# Substitutions in a minibinder against an SH3 domain-containing protein

The target was an SH3 domain-containing protein from Alphaproteobacteria.

Target sequence: MSGILRKCTMLSAAALLTLAAPASTGAYSGEVYTVCHLDPHGDNYLSLRSCGSSKCNEITRLGPGTFVLTLEPAATKGWREVMVMRSLAEMDNPTGPMGWVYGKYICYVDLTEG

Starting binder sequence: VPDRLEDYEKAYAHFSLPILQRVREILLQRLKNSENASPEEIELLRARLRIAERAIAAKRAAAAQ

Predicted structure:
Amino acid sequence: MSGILRKCTMLSAAALLTLAAPASTGAYSGEVYTVCHLDPHGDNYLSLRSCGSSKCNEITRLGPGTFVLTLEPAATKGWREVMVMRSLAEMDNPTGPMGWVYGKYICYVDLTEG
Amino acid sequence: VPDRLEDYEKAYAHFSLPILQRVREILLQRLKNSENASPEEIELLRARLRIAERAIAAKRAAAAQ
């Protein structure tokens, strides 16, 4: 008799598939990004705008390292809607304004380290 | 076809109830202040508002389990 059962059992450890299910049950509320790539010797801020274009009204200006919670999975024509956070403690209840930033100047923050 | 609305539905499904409530409040405020908005912008705001409200209802139903 072949040992197919044992190999199937070990392959079930690779039941990699399990990955997909957990993500759907999480209370993950979006992804954290930070303002990055600004020129400290030029305009050292990122505009938060009322819509996804450089022609839209500026709501406020974000300094380097400001945390934002992304509200869209991807940028649209380079612009991405975000909600501003005063700190990472606000991840589940942000109090900052909501608007659009140019996605080149936000960097993903990996919070899984630890 | 509005692929963009589908993107909002996918994203909002993952948001917590407090974030969804904040999104709803802001969308309502944008609609209230939409004097200079085009009809297309208003339609998008209304559609996003419905998506946020559906997501809120889903979160509340799940929390009641």
């Amino acid at each position: 008799m072949s040992g197919i059962l044992r190999k199937c059992t070990m392959l079930s450890a690779a039941a990699l598939l399990t990955l997909a299910a957990p993500a759907s049950t999480g209370a993950y509320s979006g992804e954290v990004y930070t303002v990055c790539h600004l020129d400290p010797h030029g305009d050292n801020y990122l505009s938060l705008r009322s819509c996804g274009s450089s022609k839209c009204n500026e709501i406020t200006r974000l300094g380097p390292g400001t945390f934002v919670l992304t509200l869209e999975p991807a940028a649209t024509k380079g612009w991405r809607e975000v909600m501003v956070m005063r700190s990472l403690a606000e991840m589940d209840n942000p109090t900052g304004p909501m608007g659009w930033v140019y996605g080149k100047y936000i960097c993903y923050v990996d919070l899984t380290e630890g | 076809v509005p692929d963009r609305l589908e993107d909002y539905e996918k994203a909002y499904a993952h948001f917590s109830l407090p974030i969804l409530q904040r999104v709803r409040e802001i969308l309502l405020q944008r609609l209230k202040n939409s004097e200079n908005a085009s009809p297309e912008e208003i339609e998008l705001l209304r559609a996003r508002l419905r998506i946020a409200e559906r997501a809120i209802a889903a979160k509340r139903a799940a929390a009641a389990q």

Every structure, gain, loss and tie described here was computed rather than measured.

(1) The first variant combined Phe15Thr, in a binder loop, with Ile19Asn, in helix 2. It was predicted to bind less favorably than the starting design. Both substitutions exchanged hydrophobic side chains for polar ones, but neither design could be placed reliably on the target, so no contacts explained the difference. The starting design remained the template, the best design so far and the basis of the next variant.

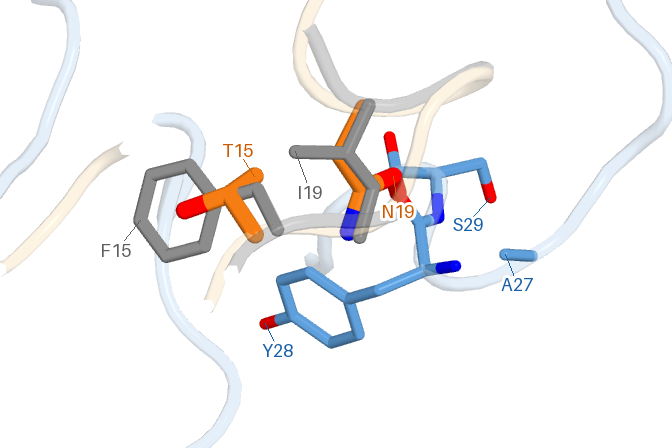
Phe15Thr and Ile19Asn overlaid near target Ala27, Tyr28 and Ser29, with old side chains gray, new ones orange and target residues blue. Only one of the repeated predictions is pictured each time, with dashes for its possible hydrogen bonds; a bond that most other predictions lack is treated as absent in the text.

(2) Ala11Leu, in helix 1, was predicted to bind far more strongly than the template. The binder now adopted a defined position, with Leu11 resting against target Glu31, Leu71, Glu72 and Pro73. Leucine probably reached nonpolar surface that alanine's methyl group could not, giving the helix an anchor. This variant became the template.

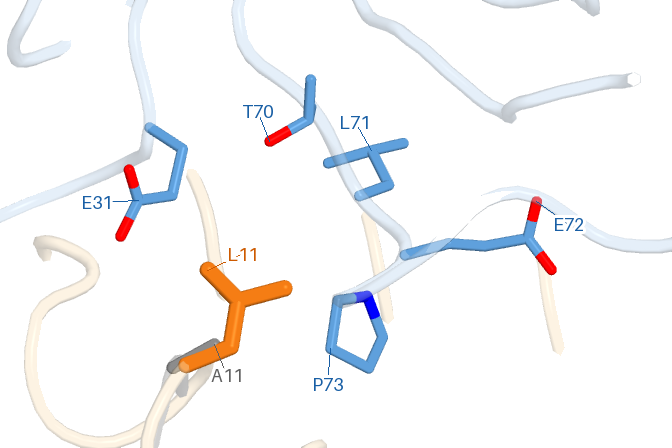
Ala11Leu in an overlay beside target Glu31, Leu71, Glu72 and Pro73.

(3) His14Tyr and Phe15Ser, where helix 1 met the loop, together made predicted binding far weaker. In the template, His14 lay against target Tyr28, and Phe15 against target Gly30, Leu69 and Leu71. The variant had no dependable binding orientation. Removing a phenyl ring from those leucines was a plausible cause, although His14Tyr could have contributed. Neither substitution was kept.

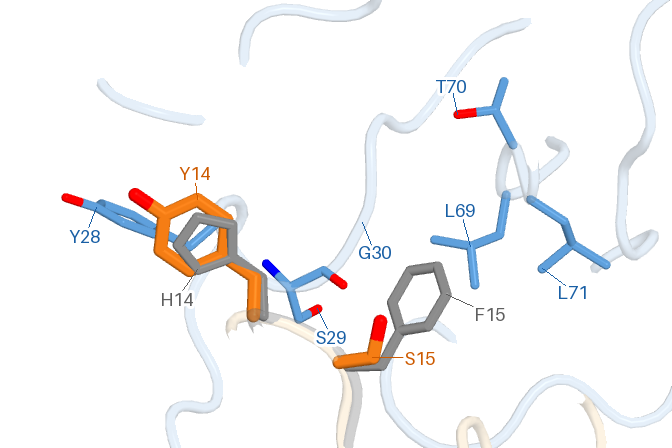
His14Tyr and Phe15Ser overlaid near target Tyr28, Gly30, Leu69 and Leu71.

(4) A variant carrying His14Asn, Leu44Phe and Arg46Glu was computed to bind about as favorably as the template. Asn14 only grazed target Tyr28 and Glu31, but binder Lys10 and Leu11 picked up contact with Tyr28, perhaps making up for the histidine. Positions 44 and 46, in helix 3, made no lasting contact with the target before or after. The template was unchanged.

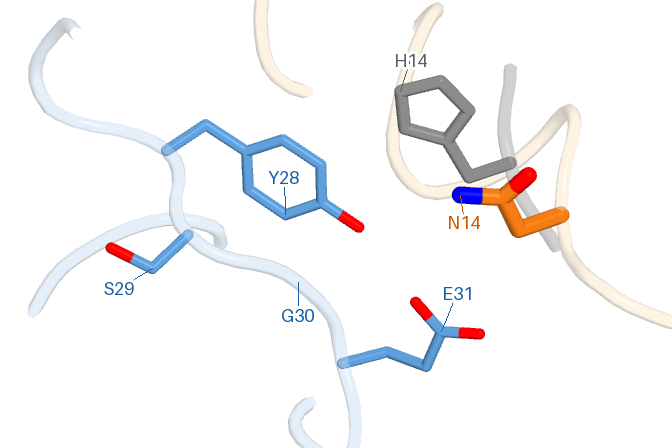
His14Asn beside target Tyr28, Ser29, Gly30 and Glu31.

(5) The variant pairing Leu11Phe with Arg22Asn seemed, as modelled, to bind far less strongly and was set aside. From helix 2, Arg22 had leaned on target Met83 and hydrogen-bonded to the backbone of target Pro94 and Gly96. The variant could not be positioned with confidence. Asparagine may have been too short for those bonds, or phenylalanine too bulky for the site of Leu11.

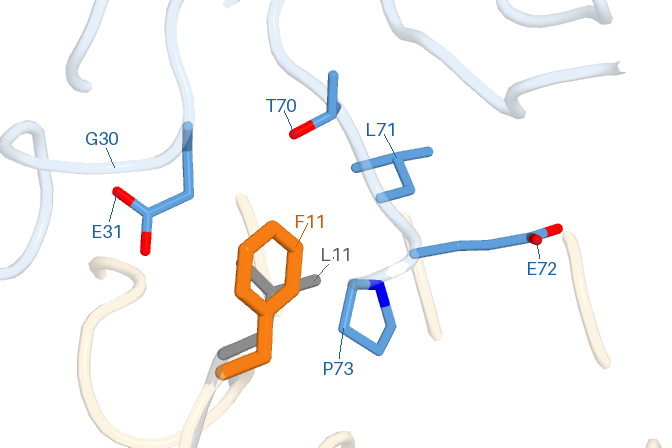
Leu11Phe among target Glu31, Leu71, Glu72 and Pro73.

(6) All told, Tyr8Ala with Val23Met made little difference to predicted binding. Tyr8, in helix 1, had covered target Glu72 and Pro73, whereas alanine made no persistent contact. In helix 2, Val23 had only brushed target Leu71 and Met83, while Met23 settled against target Met98. The binder shifted, losing other helix 1 contacts as helix 2 gained packing on target Met83 and Pro94. These changes may have cancelled out, and the template stayed.

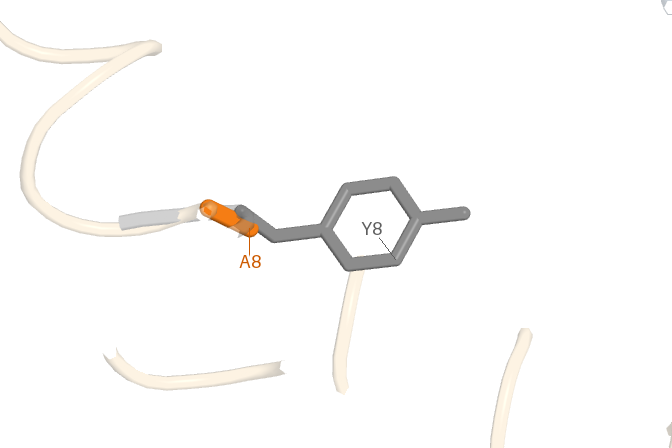
Tyr8Ala with the old and new binders superimposed.

(7) The variant with Tyr8Trp and Ser16Thr was predicted to bind more favorably than the template. Trp8 covered target Glu72 and Pro73 as tyrosine had, and Thr16, in the loop, kept serine's packing on target Asp92 and hydrogen bond to its backbone. Binder Arg4 lost a salt bridge to target Glu72, so the contacts alone did not explain the gain. A broader ring or a stiffer loop might have helped. Both substitutions joined Leu11 in the template.

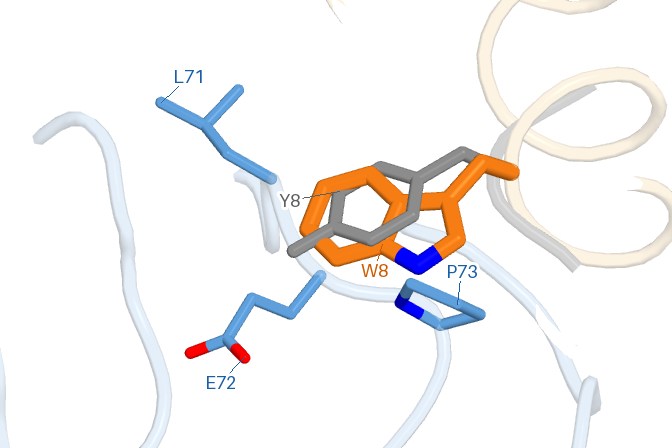
Tyr8Trp in an overlay with target Leu71, Glu72 and Pro73.

(8) The Trp8Phe, Leu11Arg and Arg22Lys variant was expected to bind far less strongly than the template. Phe8 kept the same partners. Arg11 touched target Glu31 and hydrogen-bonded to Thr70, but left Tyr28, Leu71, Glu72 and Pro73 and brought its positive charge close to target Arg80. Lys22 still reached target Met83 and Pro94, trading the Gly96 bond for one to Asn93. Lost packing and repulsion at position 11 were likely contributors, though not tested alone. None of the substitutions was kept.

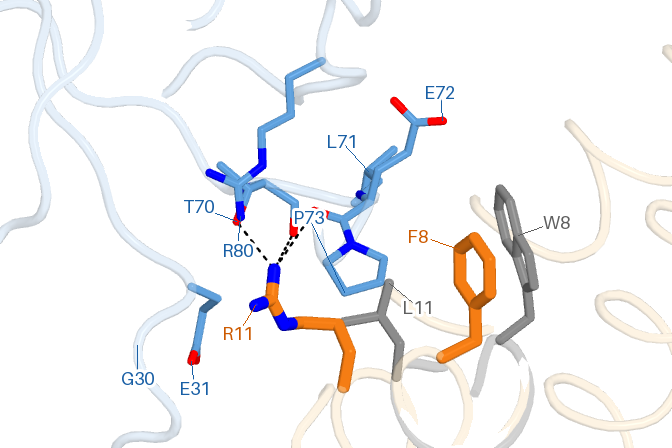
Leu11Arg and Trp8Phe near target Glu31, Thr70, Glu72, Pro73 and Arg80.

(9) Taken together, Trp8Tyr, Phe15Asp and Thr16Asp greatly weakened computed binding and were dropped. No reliable complex emerged. Tyrosine had already served at position 8, which pointed suspicion at the loop. There, Asp15 would have put a charge against target Leu69 and Leu71, and Asp16 would have faced the like-charged target Asp92.

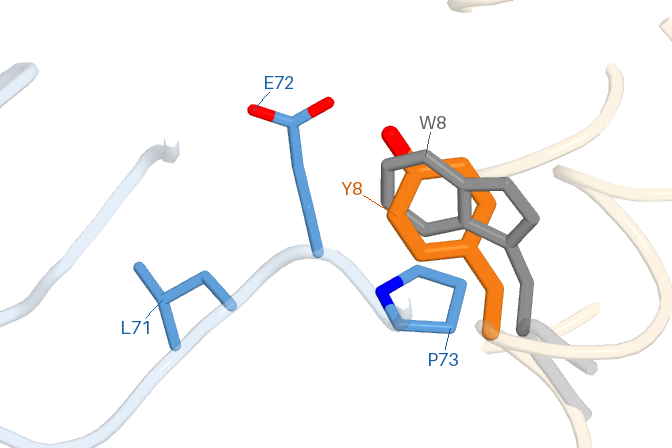
Trp8Tyr overlaid beside target Leu71, Glu72 and Pro73.

(10) In the modelled complex, Ile19Thr bound about as favorably as the template. Ile19 had touched target Leu69, Asp92 and Pro94, and the smaller threonine retained only Pro94. The other contacts were apparently dispensable, at least with a replacement that shared isoleucine's branching next to the backbone. The template kept Ile19.

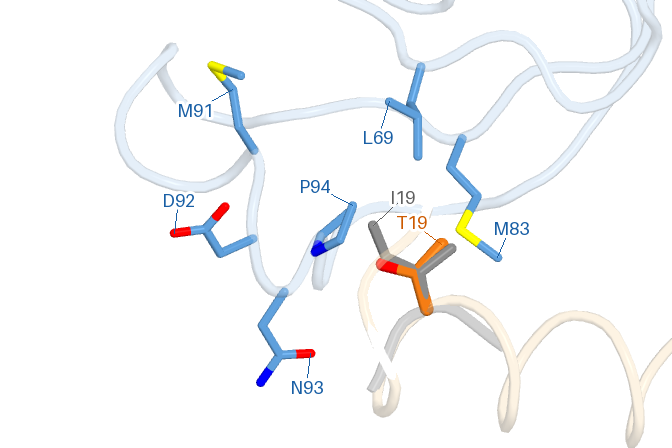
Ile19Thr facing target Leu69, Asp92 and Pro94.

(11) A variant with Lys10Leu, Ile19Leu and Arg30Asn appeared in the predictions to bind far less strongly and was discarded. Its placement was uncertain. Lys10 had lacked a steady partner, but Arg30, in helix 2, had formed a salt bridge with target Glu81 and lain against target Trp100. Short, neutral asparagine probably could not replace it, although the altered branching at position 19 might also have mattered.

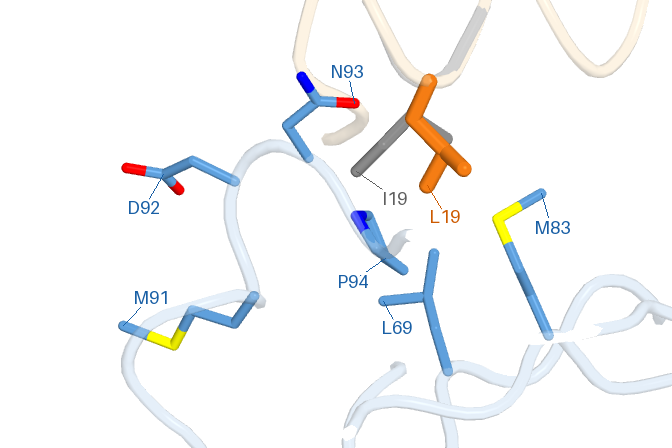
Ile19Leu in an overlay with target Leu69, Asp92 and Pro94.

(12) Trp8Asn alone made predicted binding much weaker, so Trp8 stayed. Asparagine merely skimmed target Leu71, Glu72 and Pro73. Aromatic rings pack well against proline, and losing that packing probably explained the drop. Alanine had been tolerated here in variant 6, but it had replaced tyrosine and come with Val23Met and a shifted binder, which may have compensated.

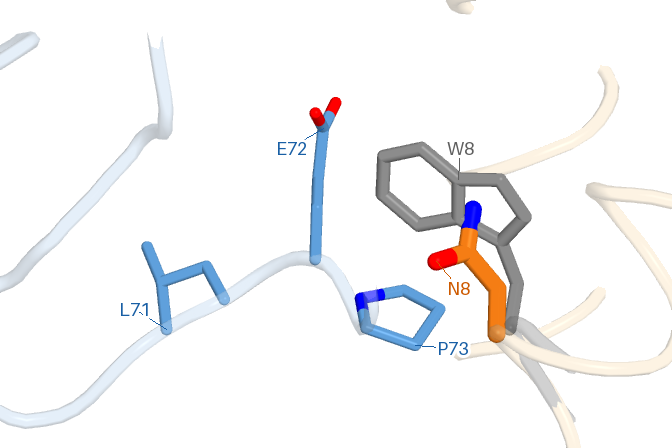
Trp8Asn beside target Leu71, Glu72 and Pro73.

(13) The Asp7Asn and Phe15Ile variant was computed to bind far less favorably than the template, which was retained. Asp7, in helix 1, had touched target Pro73, and Phe15 had spanned target Leu69 and Leu71. The variant found no convincing position. Because isoleucine is also hydrophobic, the site may have required the ring's reach or shape, but the loss of charge at position 7 could not be excluded as a cause.

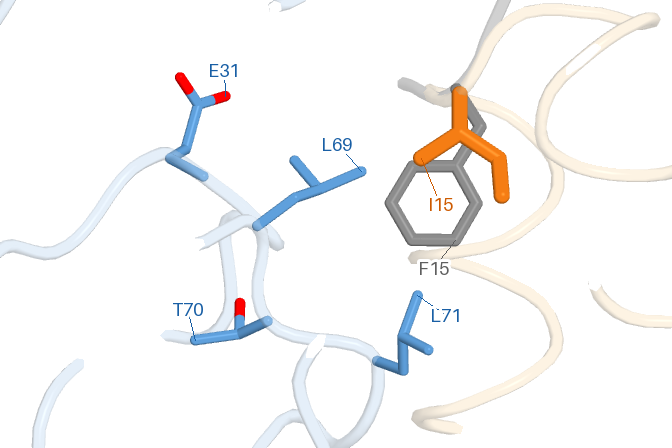
Phe15Ile near target Glu31, Leu69, Thr70 and Leu71.

(14) With Tyr12Met and Ile19Gln, the binder was expected to hold the target far less strongly. Tyr12, in helix 1, had made only glancing contact with target Leu71, yet the variant lacked a defined orientation. Since threonine had been acceptable at position 19, polarity alone was an unlikely explanation. Glutamine's length, or a structural role for Tyr12, might have been responsible. Neither substitution was carried forward.

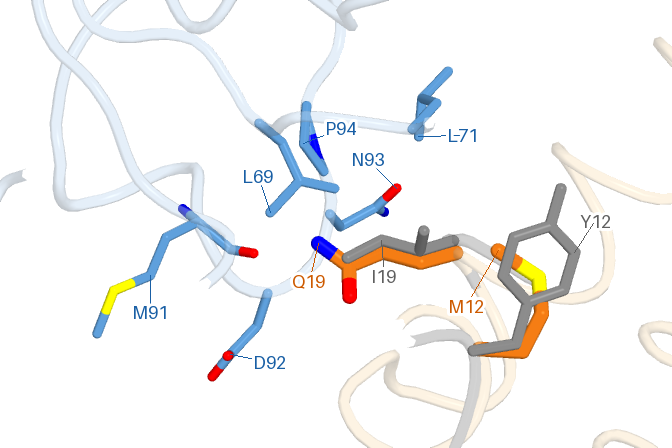
Ile19Gln and Tyr12Met overlaid near target Leu69, Leu71, Asp92 and Pro94.

(15) All told, Pro18Arg, Arg22His and Ile26Leu, all in helix 2, gave much weaker predicted binding. Position 18 still touched target Asn93, and position 26 target Met98. His22 stayed against target Met83 but lost arginine's hydrogen bonds to the Pro94 and Gly96 backbone. That was the clearest change, although replacing a rigid proline could have carried its own cost. The template stood.

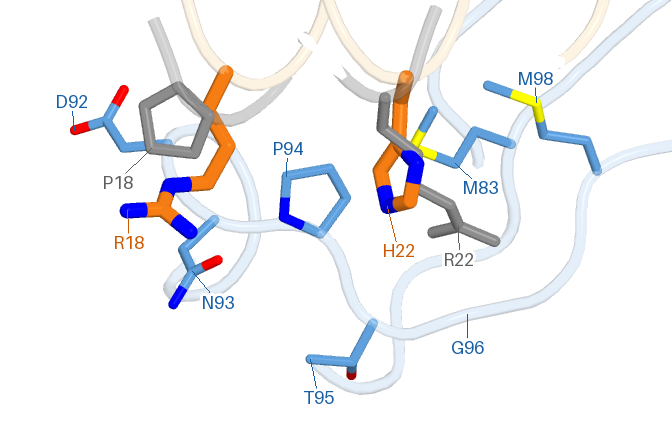
Arg22His and Pro18Arg beside target Met83, Asn93, Pro94 and Gly96.

(16) The variant with Arg48Leu, in helix 3, was predicted to bind far less favorably and was not kept. Arg48 had formed a salt bridge with target Glu81, which leucine could not make, and the binder's position became uncertain. Binder Arg30 paired with the same glutamate, suggesting that positive charge mattered at this end of the interface.

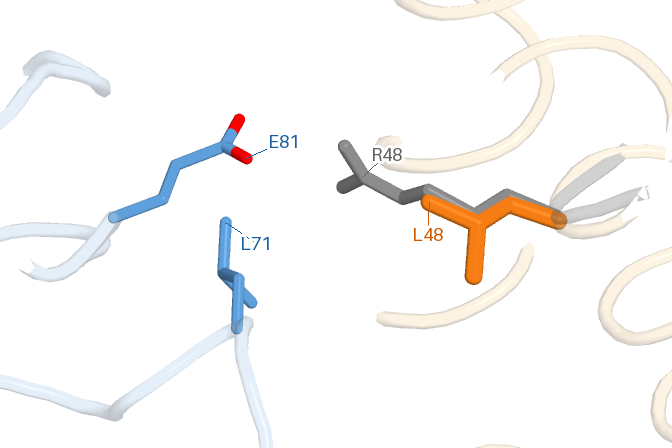
Arg48Leu in an overlay with target Leu71 and Glu81.

(17) The Tyr12Glu, Pro18Lys and Arg30Lys variant seemed by computation to bind far less strongly and was also set aside. It gave no trustworthy complex. Lysine preserved the charge facing target Glu81, but lacked arginine's flat guanidinium group, which may have suited target Trp100. New charges near target Leu71 and Asn93, from positions 12 and 18, were equally possible causes.

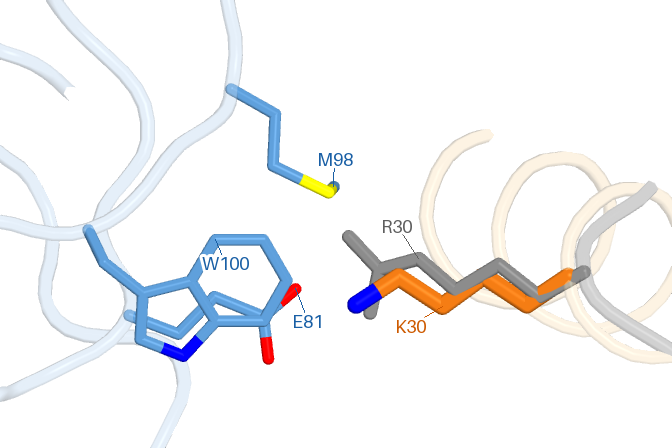
Arg30Lys overlaid beside target Glu81, Met98 and Trp100.

(18) On its own, Arg22His weakened predicted binding, and the template kept Arg22. Histidine rested on target Pro94 but gave up Met83 and the backbone hydrogen bonds. Nearby contacts rearranged, with binder Thr16 bonding to the backbone of target Met91 instead of Asp92. Arginine's reach therefore appeared useful. The loss was smaller than in variant 15, implying that Pro18Arg, Ile26Leu or both had added to that decline.

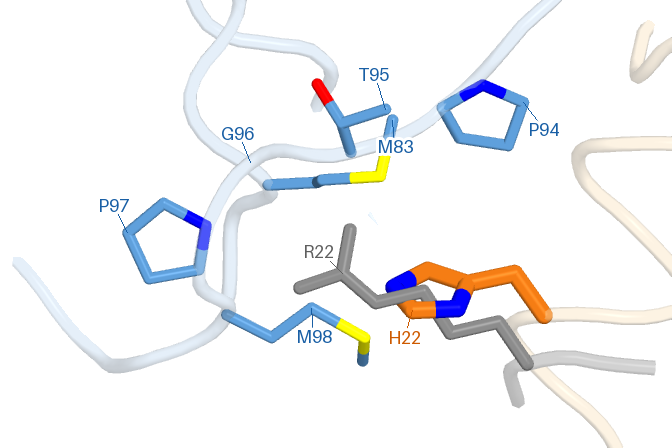
Arg22His near target Met83, Pro94, Gly96 and Met98.

(19) The variant with Glu9Arg, Ile26Thr and Leu44Lys was predicted to bind more favorably than the template. Thr26 lay against target Met98 as isoleucine had, and binder Arg22 now reached Met98 too. Position 9, in helix 1, and position 44, in helix 3, remained without steady target partners. Their added positive charge may have complemented the acidic site, or the smaller threonine may have made room for Arg22, but no substitution could be credited separately. All three were kept.

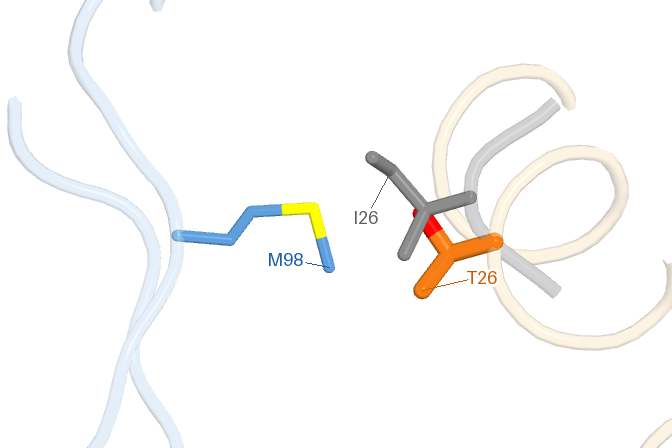
Ile26Thr beside target Met98.

Variant 19 was the best design overall, carrying Tyr8Trp, Glu9Arg, Ala11Leu, Ser16Thr, Ile26Thr and Leu44Lys. It had a confidently modelled interface and was predicted to bind far more favorably than the starting design.

Final binder sequence: VPDRLEDWRKLYAHFTLPILQRVRETLLQRLKNSENASPEEIEKLRARLRIAERAIAAKRAAAAQ

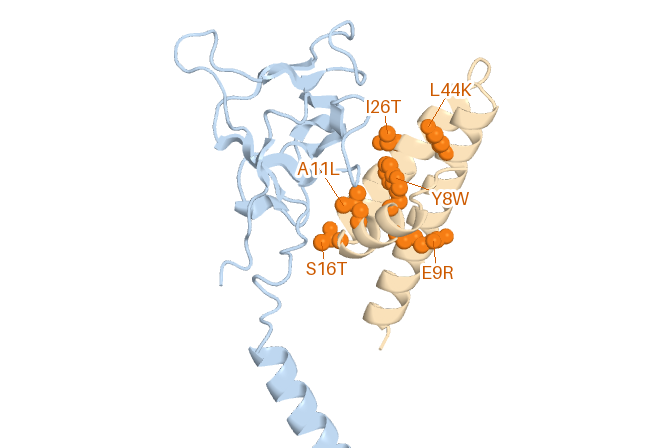
The final complex, with the target pale blue, the binder pale orange and side chains that differ from the start as orange spheres.

Against this target, the predictions favored hydrophobic packing along its Leu69 to Pro73 stretch. Leucine at binder position 11 gave the one large gain traceable to a single substitution, and a broad aromatic ring was preferred at position 8. Phenylalanine at 15 completed the patch, although it was only ever replaced alongside other residues.

Along target Asp92 to Met98, the models favored a small hydroxyl-bearing residue at binder position 16 and a long arginine at 22, both hydrogen-bonding to the target backbone. Isoleucine or threonine served at 19 and 26. Near target Glu81, the preferred designs had arginine at 30 and 48, although the Arg48 salt bridge was not among the final model's contacts.

The clearest things to avoid, each predicted to weaken binding on its own, were asparagine at binder position 8, histidine at 22 and leucine at 48. With less certainty, the combined variants also argued against charge or extra bulk at 11, acidic residues in the loop, and replacing Phe15 or Arg30.